The starting design is a 63-residue helical minibinder that sits against a putative DnaT-like domain-containing protein from Pseudomonadota, touching mostly loops. All structures here are computed, and every change in binding is a prediction, not a measurement.

Target sequence: MAGYGTNEGFAAWLADNGYAMPDSAPAPGVLRQRASVYVDGLYYDRFPGRPAGGAAQDRQWPRAVAVDRYGHALDDVTVPQRVIDASYQAAWIEAQNPGTLATTYTPGQNKVLTEVKGIKWEVVGNANADRAMVPVSTAVEALLAPILTPANIPAVLVV

Starting binder: SNYMNDPFFMELYLLALKYGLTLYDVYMYYKNDGMEKSFKAFYKVFTDEDDKKELEKYYEANQ

Structure prediction before any mutation:
Amino acid sequence: MAGYGTNEGFAAWLADNGYAMPDSAPAPGVLRQRASVYVDGLYYDRFPGRPAGGAAQDRQWPRAVAVDRYGHALDDVTVPQRVIDASYQAAWIEAQNPGTLATTYTPGQNKVLTEVKGIKWEVVGNANADRAMVPVSTAVEALLAPILTPANIPAVLVV
Amino acid sequence: SNYMNDPFFMELYLLALKYGLTLYDVYMYYKNDGMEKSFKAFYKVFTDEDDKKELEKYYEANQ
């Protein structure tokens, strides 16, 4: 399945950021596919609304009835540029060190996890269950932040 | 909250739960776009005809 954006858009994004693709990097389409899987897998439960195409839609975007953190409704037919750019940032990370986006640690490795080269390791899933740790890019997260729902929605909104 | 006393909002939220949407999703959309746009947007999302009819009933009653 194709990743977010296009190979041409990714190349333009690299150029705009002054990045050069490493000679040994996987093909751009592979990078974008891996990056899109990473973005969707890590952030799906903080994306507002729901996938516009429901079960038939393989990617998390576009989404229906989604509103960004500042109250602007996101349309249900396009992928927001912030999502595309976040996927390009992740693709660039993967290009520099292939396999990085898929790397996990399991509980019990007795390792102090800290931010290394813009990557930090965080527990995914329910806080009360055993979880693998996955890499989190501060650059990717910063690009997504305006469209992500708050991590801790107060219970008072439900009452 | 005034939204908890709004019959259209409450019905919209209760129906939206069936579709995996959260209170945050419904609140933010309704707060920022109002009743008519919320009706139109969520009507498209609700695929069950009974849910559509129920939303229409509350929309007509609260215009």

The binder's second helix supplies much of the interface. Its L23 and Y24 meet the target's C-terminal stretch, D25 hydrogen-bonds to the backbone of target G49, and M28, Y29 and N32 lie along the target loop carrying V65, V67 and G71. Binder Y19, L21, F42 and V45 gather around target R50 and V65, while binder K44 forms a salt bridge with target D76.

Each variant is made from, and compared with, the best design so far, called the reference.

## Variant 1: Y13F+L23M

Y13F+L23M ranks lower than the starting design, which stays the reference. Binder L23 originally rests against target V158, while Y13 has no stable contact. The variant cannot be placed reliably on the target, so the cause is unclear.

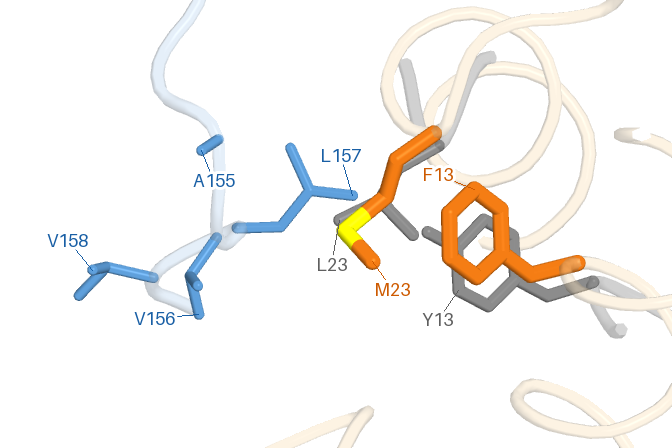
L23M and Y13F with target A155 to V158, showing old side chains in gray, new ones in orange and target residues in blue. Dashes in these pictures mark polar contacts in a single prediction; the description keeps to bonds found in a majority of the models.

## Variant 2: E11F+T47D+K57E

E11F+T47D+K57E is predicted to be helpful and becomes the reference. The positions lie in the binder's first helix, a loop and the fourth helix, respectively. None holds a contact with the target before or after, so contacts do not explain the gain.

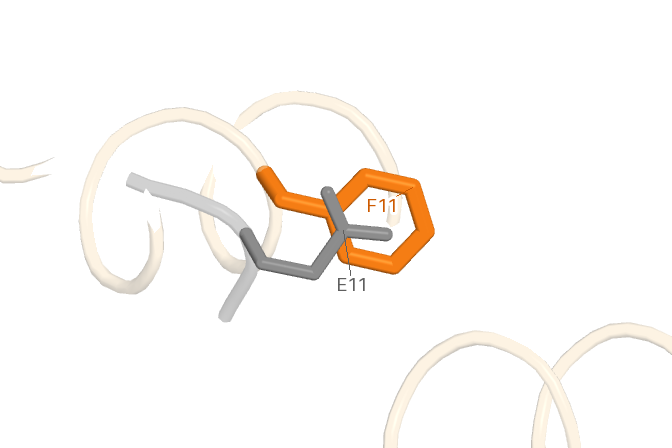
E11F, with no target residue near enough to draw.

## Variant 3: Y27Q

Y27Q brings a large predicted loss. In the reference, this second-helix tyrosine lies against target L157; with glutamine, the binder has no dependable placement. A flexible polar amide is probably a poor substitute for a broad ring beside leucine.

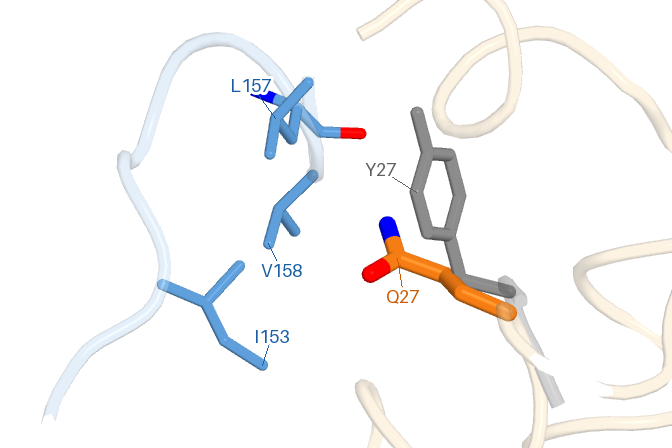
Y27Q laid onto the earlier design's pose, near target I153, L157 and V158.

## Variant 4: D25I

The calculation strongly disfavors D25I. The binder's aspartate hydrogen-bonds to the backbone of target G49, and the variant's position on the target is uncertain. An isoleucine side chain cannot make that bond, which suggests that the site needs a polar group.

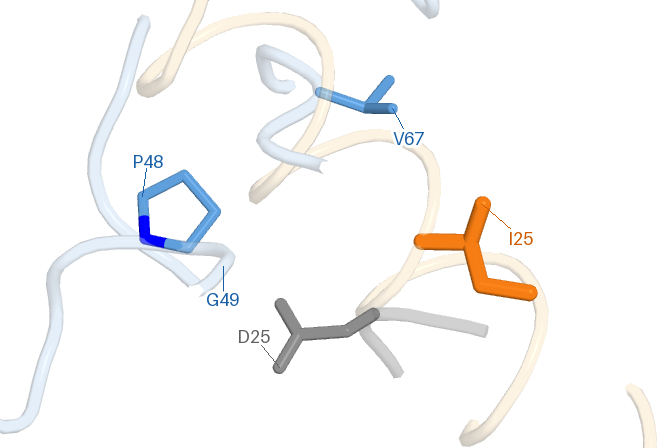
D25I superimposed on the earlier design's pose, beside target P48, G49 and V67.

## Variant 5: L17K+E60K

L17K+E60K ranks higher, and both mutations are carried forward. These sites in the binder's first and fourth helices make no lasting target contact with either old or new side chains. Elsewhere, binder Y29 loses its packing against target A73, which hardly accounts for the improvement.

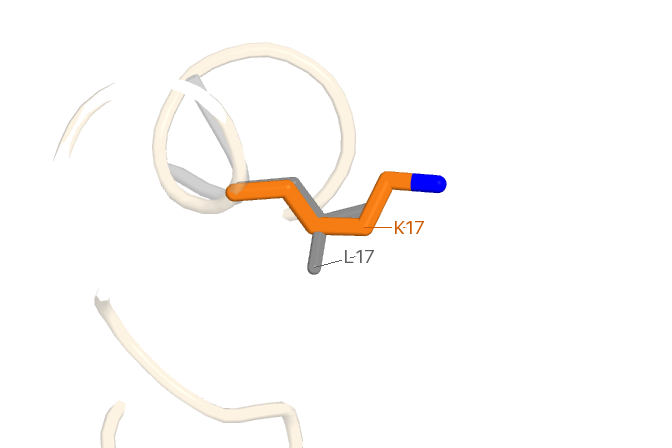
L17K, with no target residue within drawing range.

## Variant 6: L21F+F42I

L21F+F42I is a much poorer predicted binder. In the reference, binder loop residue L21 nestles against target G49, R50 and V65, and F42 reaches the same valine from the third helix. Reshaping both may spoil their shared fit, but no reliable pose emerges to show how.

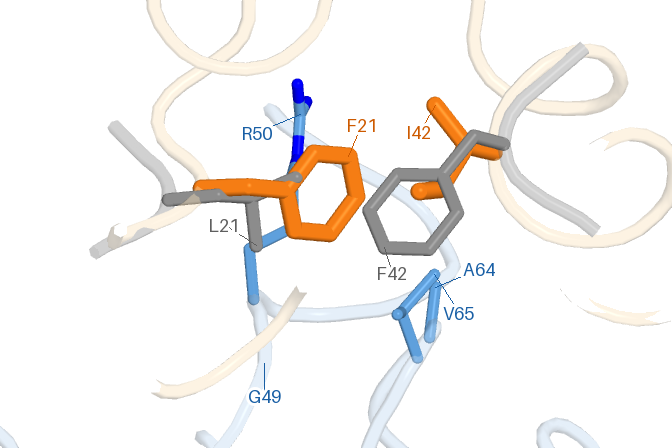
L21F and F42I with target G49, R50, A64 and V65.

## Variant 7: D33Y

D33Y gives a large predicted gain and joins the reference. The aspartate, in the binder's second helix, only grazes target A73. Tyrosine both packs against that alanine and hydrogen-bonds to its backbone. The longer aromatic side chain probably suits a loop that offers a small nonpolar surface next to polar backbone groups.

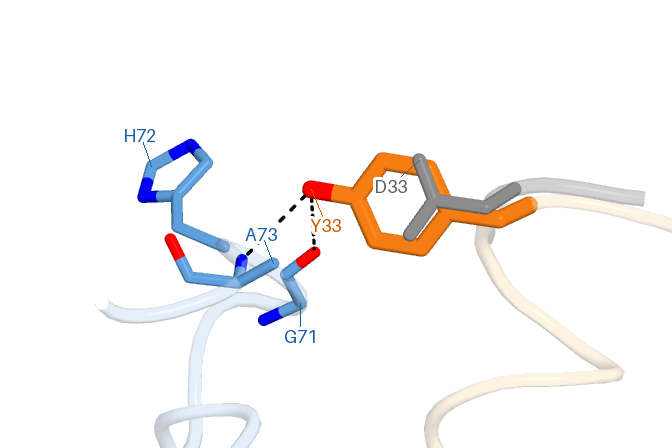
D33Y beside target G71, H72 and A73.

## Variant 8: D25S

D25S is predicted to be harmful. Serine keeps the hydrogen bond to target G49 but gives up aspartate's packing against target P48. The bond alone therefore seems insufficient, and aspartate's size or charge may also matter.

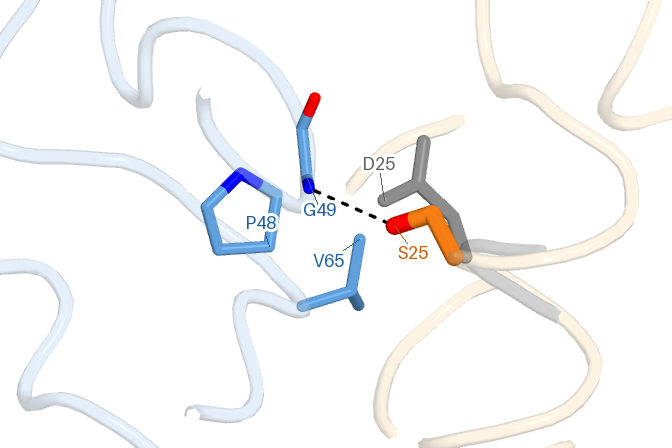
D25S with target P48, G49 and V65.

## Variant 9: F42L

F42L ranks below the reference. Leucine still touches target V65, but binder Y19 stops packing against target R50, and binder V45 against target V65. A mutation can thus keep its own contact while disturbing others, though these shifts need not be the cause of the loss.

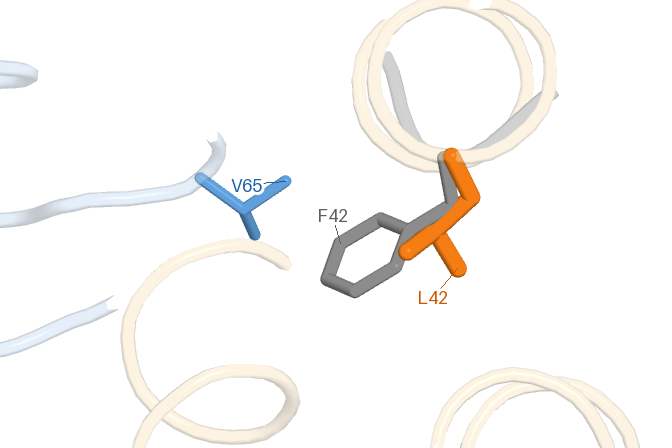
F42L next to target V65.

## Variant 10: Y27F+K44F+V45E

Y27F+K44F+V45E is disfavored by the calculation. Binder Y27 now touches target V156 and L157 in the reference, whereas phenylalanine keeps only L157. In the third helix, K44F removes the salt bridge to target D76, while V45E forms one with target R50 and trades packing against V65 for A64. The new charge pair apparently fails to offset what is given up.

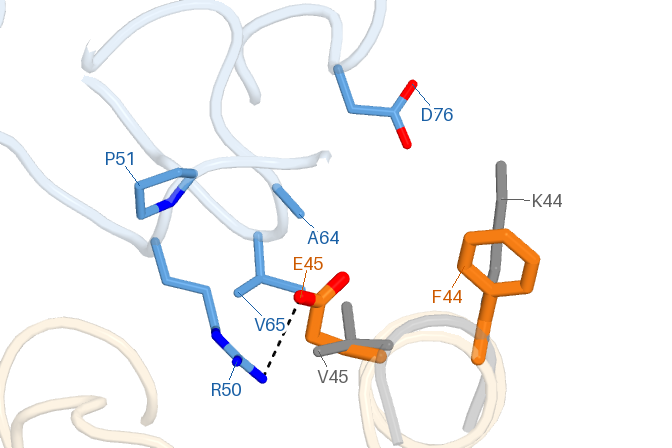
V45E and K44F with target R50, A64, V65 and D76.

## Variant 11: S1V+L21S+D25S

S1V+L21S+D25S ranks far lower. Binder position 1 remains without a stable contact, and S25 here keeps both the packing against target P48 and the bond to G49. Binder S21, however, only brushes target G49 and V65 and loses R50. Binder Y19 loses its backbone hydrogen bond with target R50, while V45 gains one and also meets target A64. Since D25S alone costs less, removing leucine's nonpolar bulk plausibly adds to the damage.

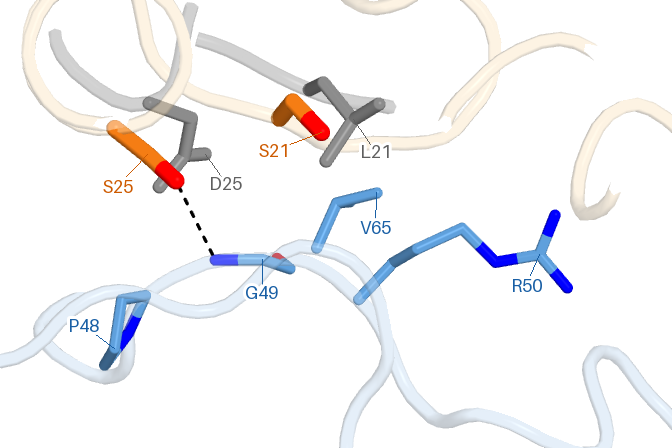
D25S and L21S among target P48, G49, R50 and V65.

## Variant 12: F42V

F42V is predicted to be harmless, ranking about level with the reference, which keeps F42. Valine still contacts target V65. Binder Y19 and V45 lose the same packing as with F42L, but D25 gains packing against target G49, and Y29 against target A73. These additions may compensate, so a ring does not appear essential here.

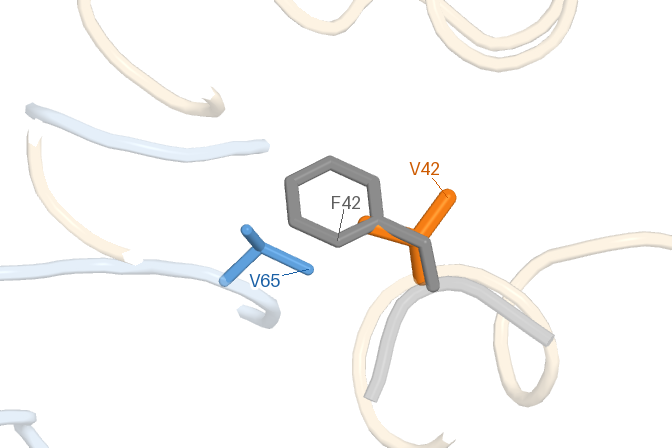
F42V next to target V65.

## Variant 13: Y19E+L21F

Y19E+L21F yields a predicted loss. In the binder's first helix, E19 keeps the backbone hydrogen bond with target R50 and replaces tyrosine's packing with a salt bridge. F21 retains leucine's partners. Binder D47 also pairs with target R50, and V45 gains a backbone bond to it and contact with target A64. Extra polar links evidently guarantee nothing, perhaps because charged groups must shed water to form them.

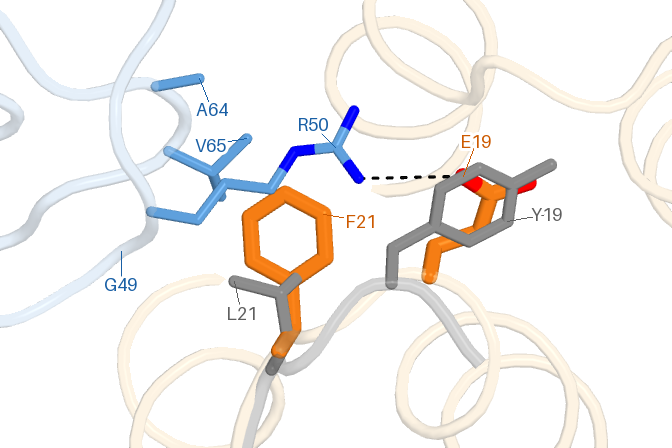
L21F and Y19E with target G49, R50, A64 and V65.

## Variant 14: Y29H+Y33V+F42H

Y29H+Y33V+F42H is a poorer predicted binder. Both histidines preserve their predecessors' contacts, but V33 loses the hydrogen bond to target A73 and scarcely reaches it. Binder Y19, M28 and V45 lose packing against target R50, V67 and V65, respectively, while D25 gains it against G49 and Y27 against V158. Undoing the tyrosine contact at 33 probably contributes, although that mutation is not isolated.

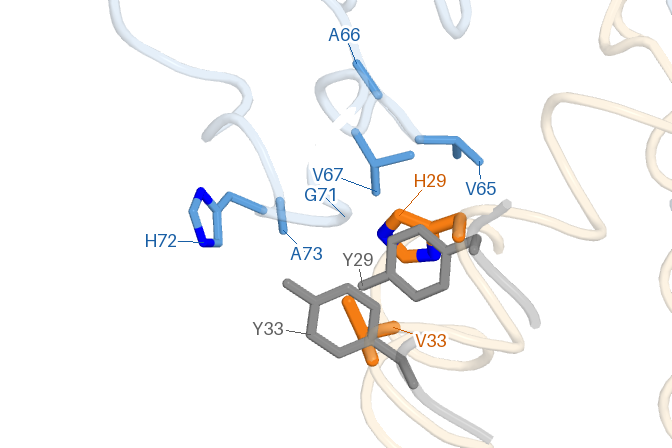
Y29H and Y33V along target V65 to V67 and G71 to A73.

## Variant 15: Y27D+N32S+F42Y

Y27D+N32S+F42Y is predicted to be very harmful. Binder S32 still meets target G71, and Y42 still meets target V65, but D27 lets go of target V156 and L157. A short, charged side chain suits those nonpolar residues poorly, making Y27D the likeliest cause, in line with Y27Q.

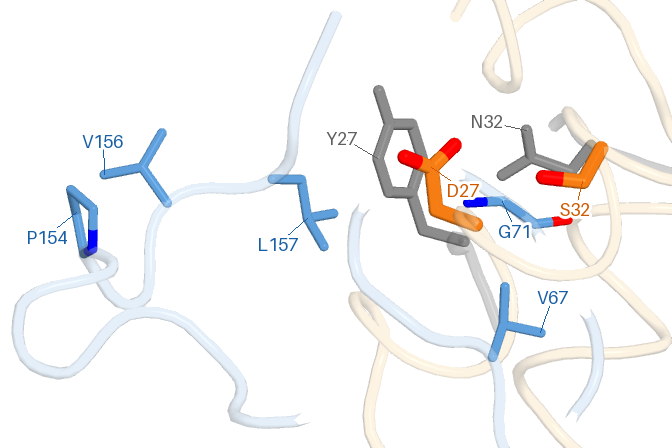
N32S and Y27D with target V67, G71, P154, V156 and L157.

## Variant 16: L21F+E57K

The calculation disfavors L21F+E57K. Binder F21 keeps contact with target G49, R50 and V65, but binder V45 loses V65, possibly through crowding by the ring. E57K restores the starting lysine at a site without steady target contact. Every variant containing L21F has ranked lower, yet always alongside another mutation.

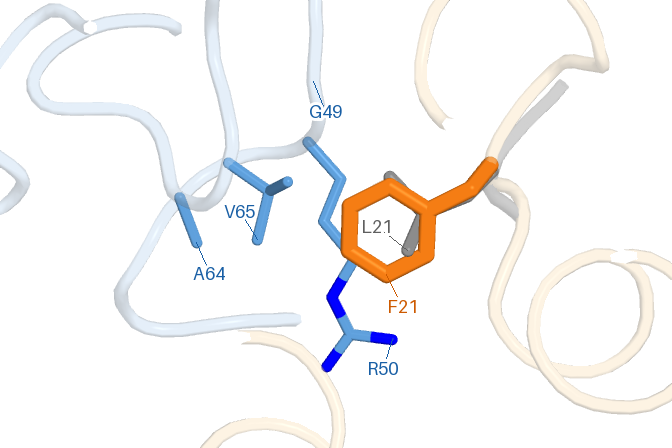
L21F among target G49, R50, A64 and V65.

## Variant 17: Y27R+M28F

Y27R+M28F produces a large predicted loss. Binder F28 keeps methionine's contact with target V67 and adds R69, while R27 no longer holds target V156 or L157. Positive charge seems no better suited to this hydrophobic patch than negative charge.

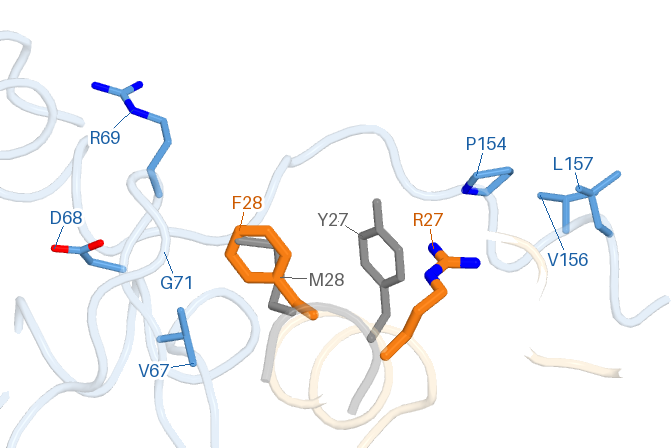
M28F and Y27R with target V67, R69, V156 and L157.

## Variant 18: Y19Q+Y27V+A41L

Y19Q+Y27V+A41L ranks far below the reference. Binder Q19 only skims target R50, losing the backbone bond, and V27 touches target L157 but not V156. In the third helix, L41 packs against target V65, which alanine hardly reached, but binder Y29 loses that valine and K44 loses its salt bridge to target D76. With so much disturbed, no single mutation can take the blame.

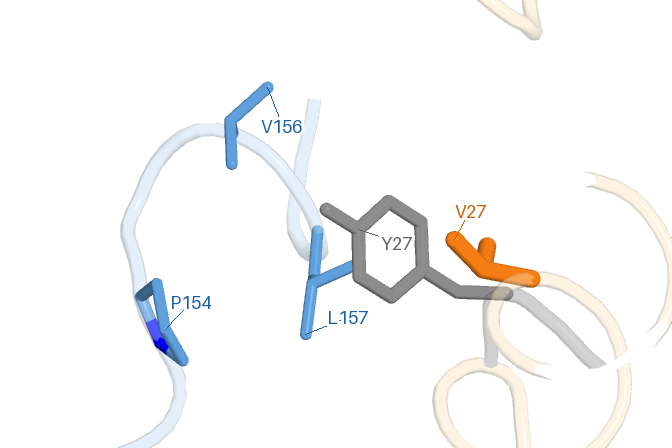
Y27V beside target P154, V156 and L157.

## The resulting design

The best design is variant 7, which carries E11F+L17K+D33Y+T47D+K57E+E60K. It ranks far higher than the start and has a confidently predicted interface.

Final binder: SNYMNDPFFMFLYLLAKKYGLTLYDVYMYYKNYGMEKSFKAFYKVFDDEDDKKELEEYYKANQ

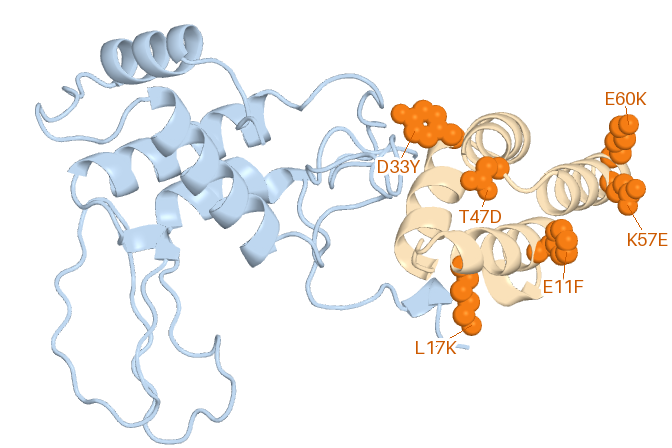
The whole final complex, with the target pale blue, the binder pale orange and side chains that differ from the start as orange spheres.

The predictions favor a second helix with tyrosine at 27 to cover target V156 and L157, aspartate at 25 to meet target P48 and the G49 backbone, and tyrosine at 33 to pack and hydrogen-bond at target A73. Single mutations support all three. Binder M4, Y24, M28, Y29 and N32 extend the interface, though none is tested alone.

Around target R50 and V65, the calculation favors fitted, largely nonpolar packing. Binder position 42 accepts phenylalanine or valine better than leucine. Combined mutations suggest, less firmly, keeping Y19, L21 and V45, along with the K44 salt bridge to target D76. Positions without target contacts can also bring predicted gains, for unclear reasons.

The predictions argue against charged or smaller side chains at binder position 27, isoleucine or serine at 25, shrinking or enlarging L21, and giving up existing packing for new salt bridges to target R50.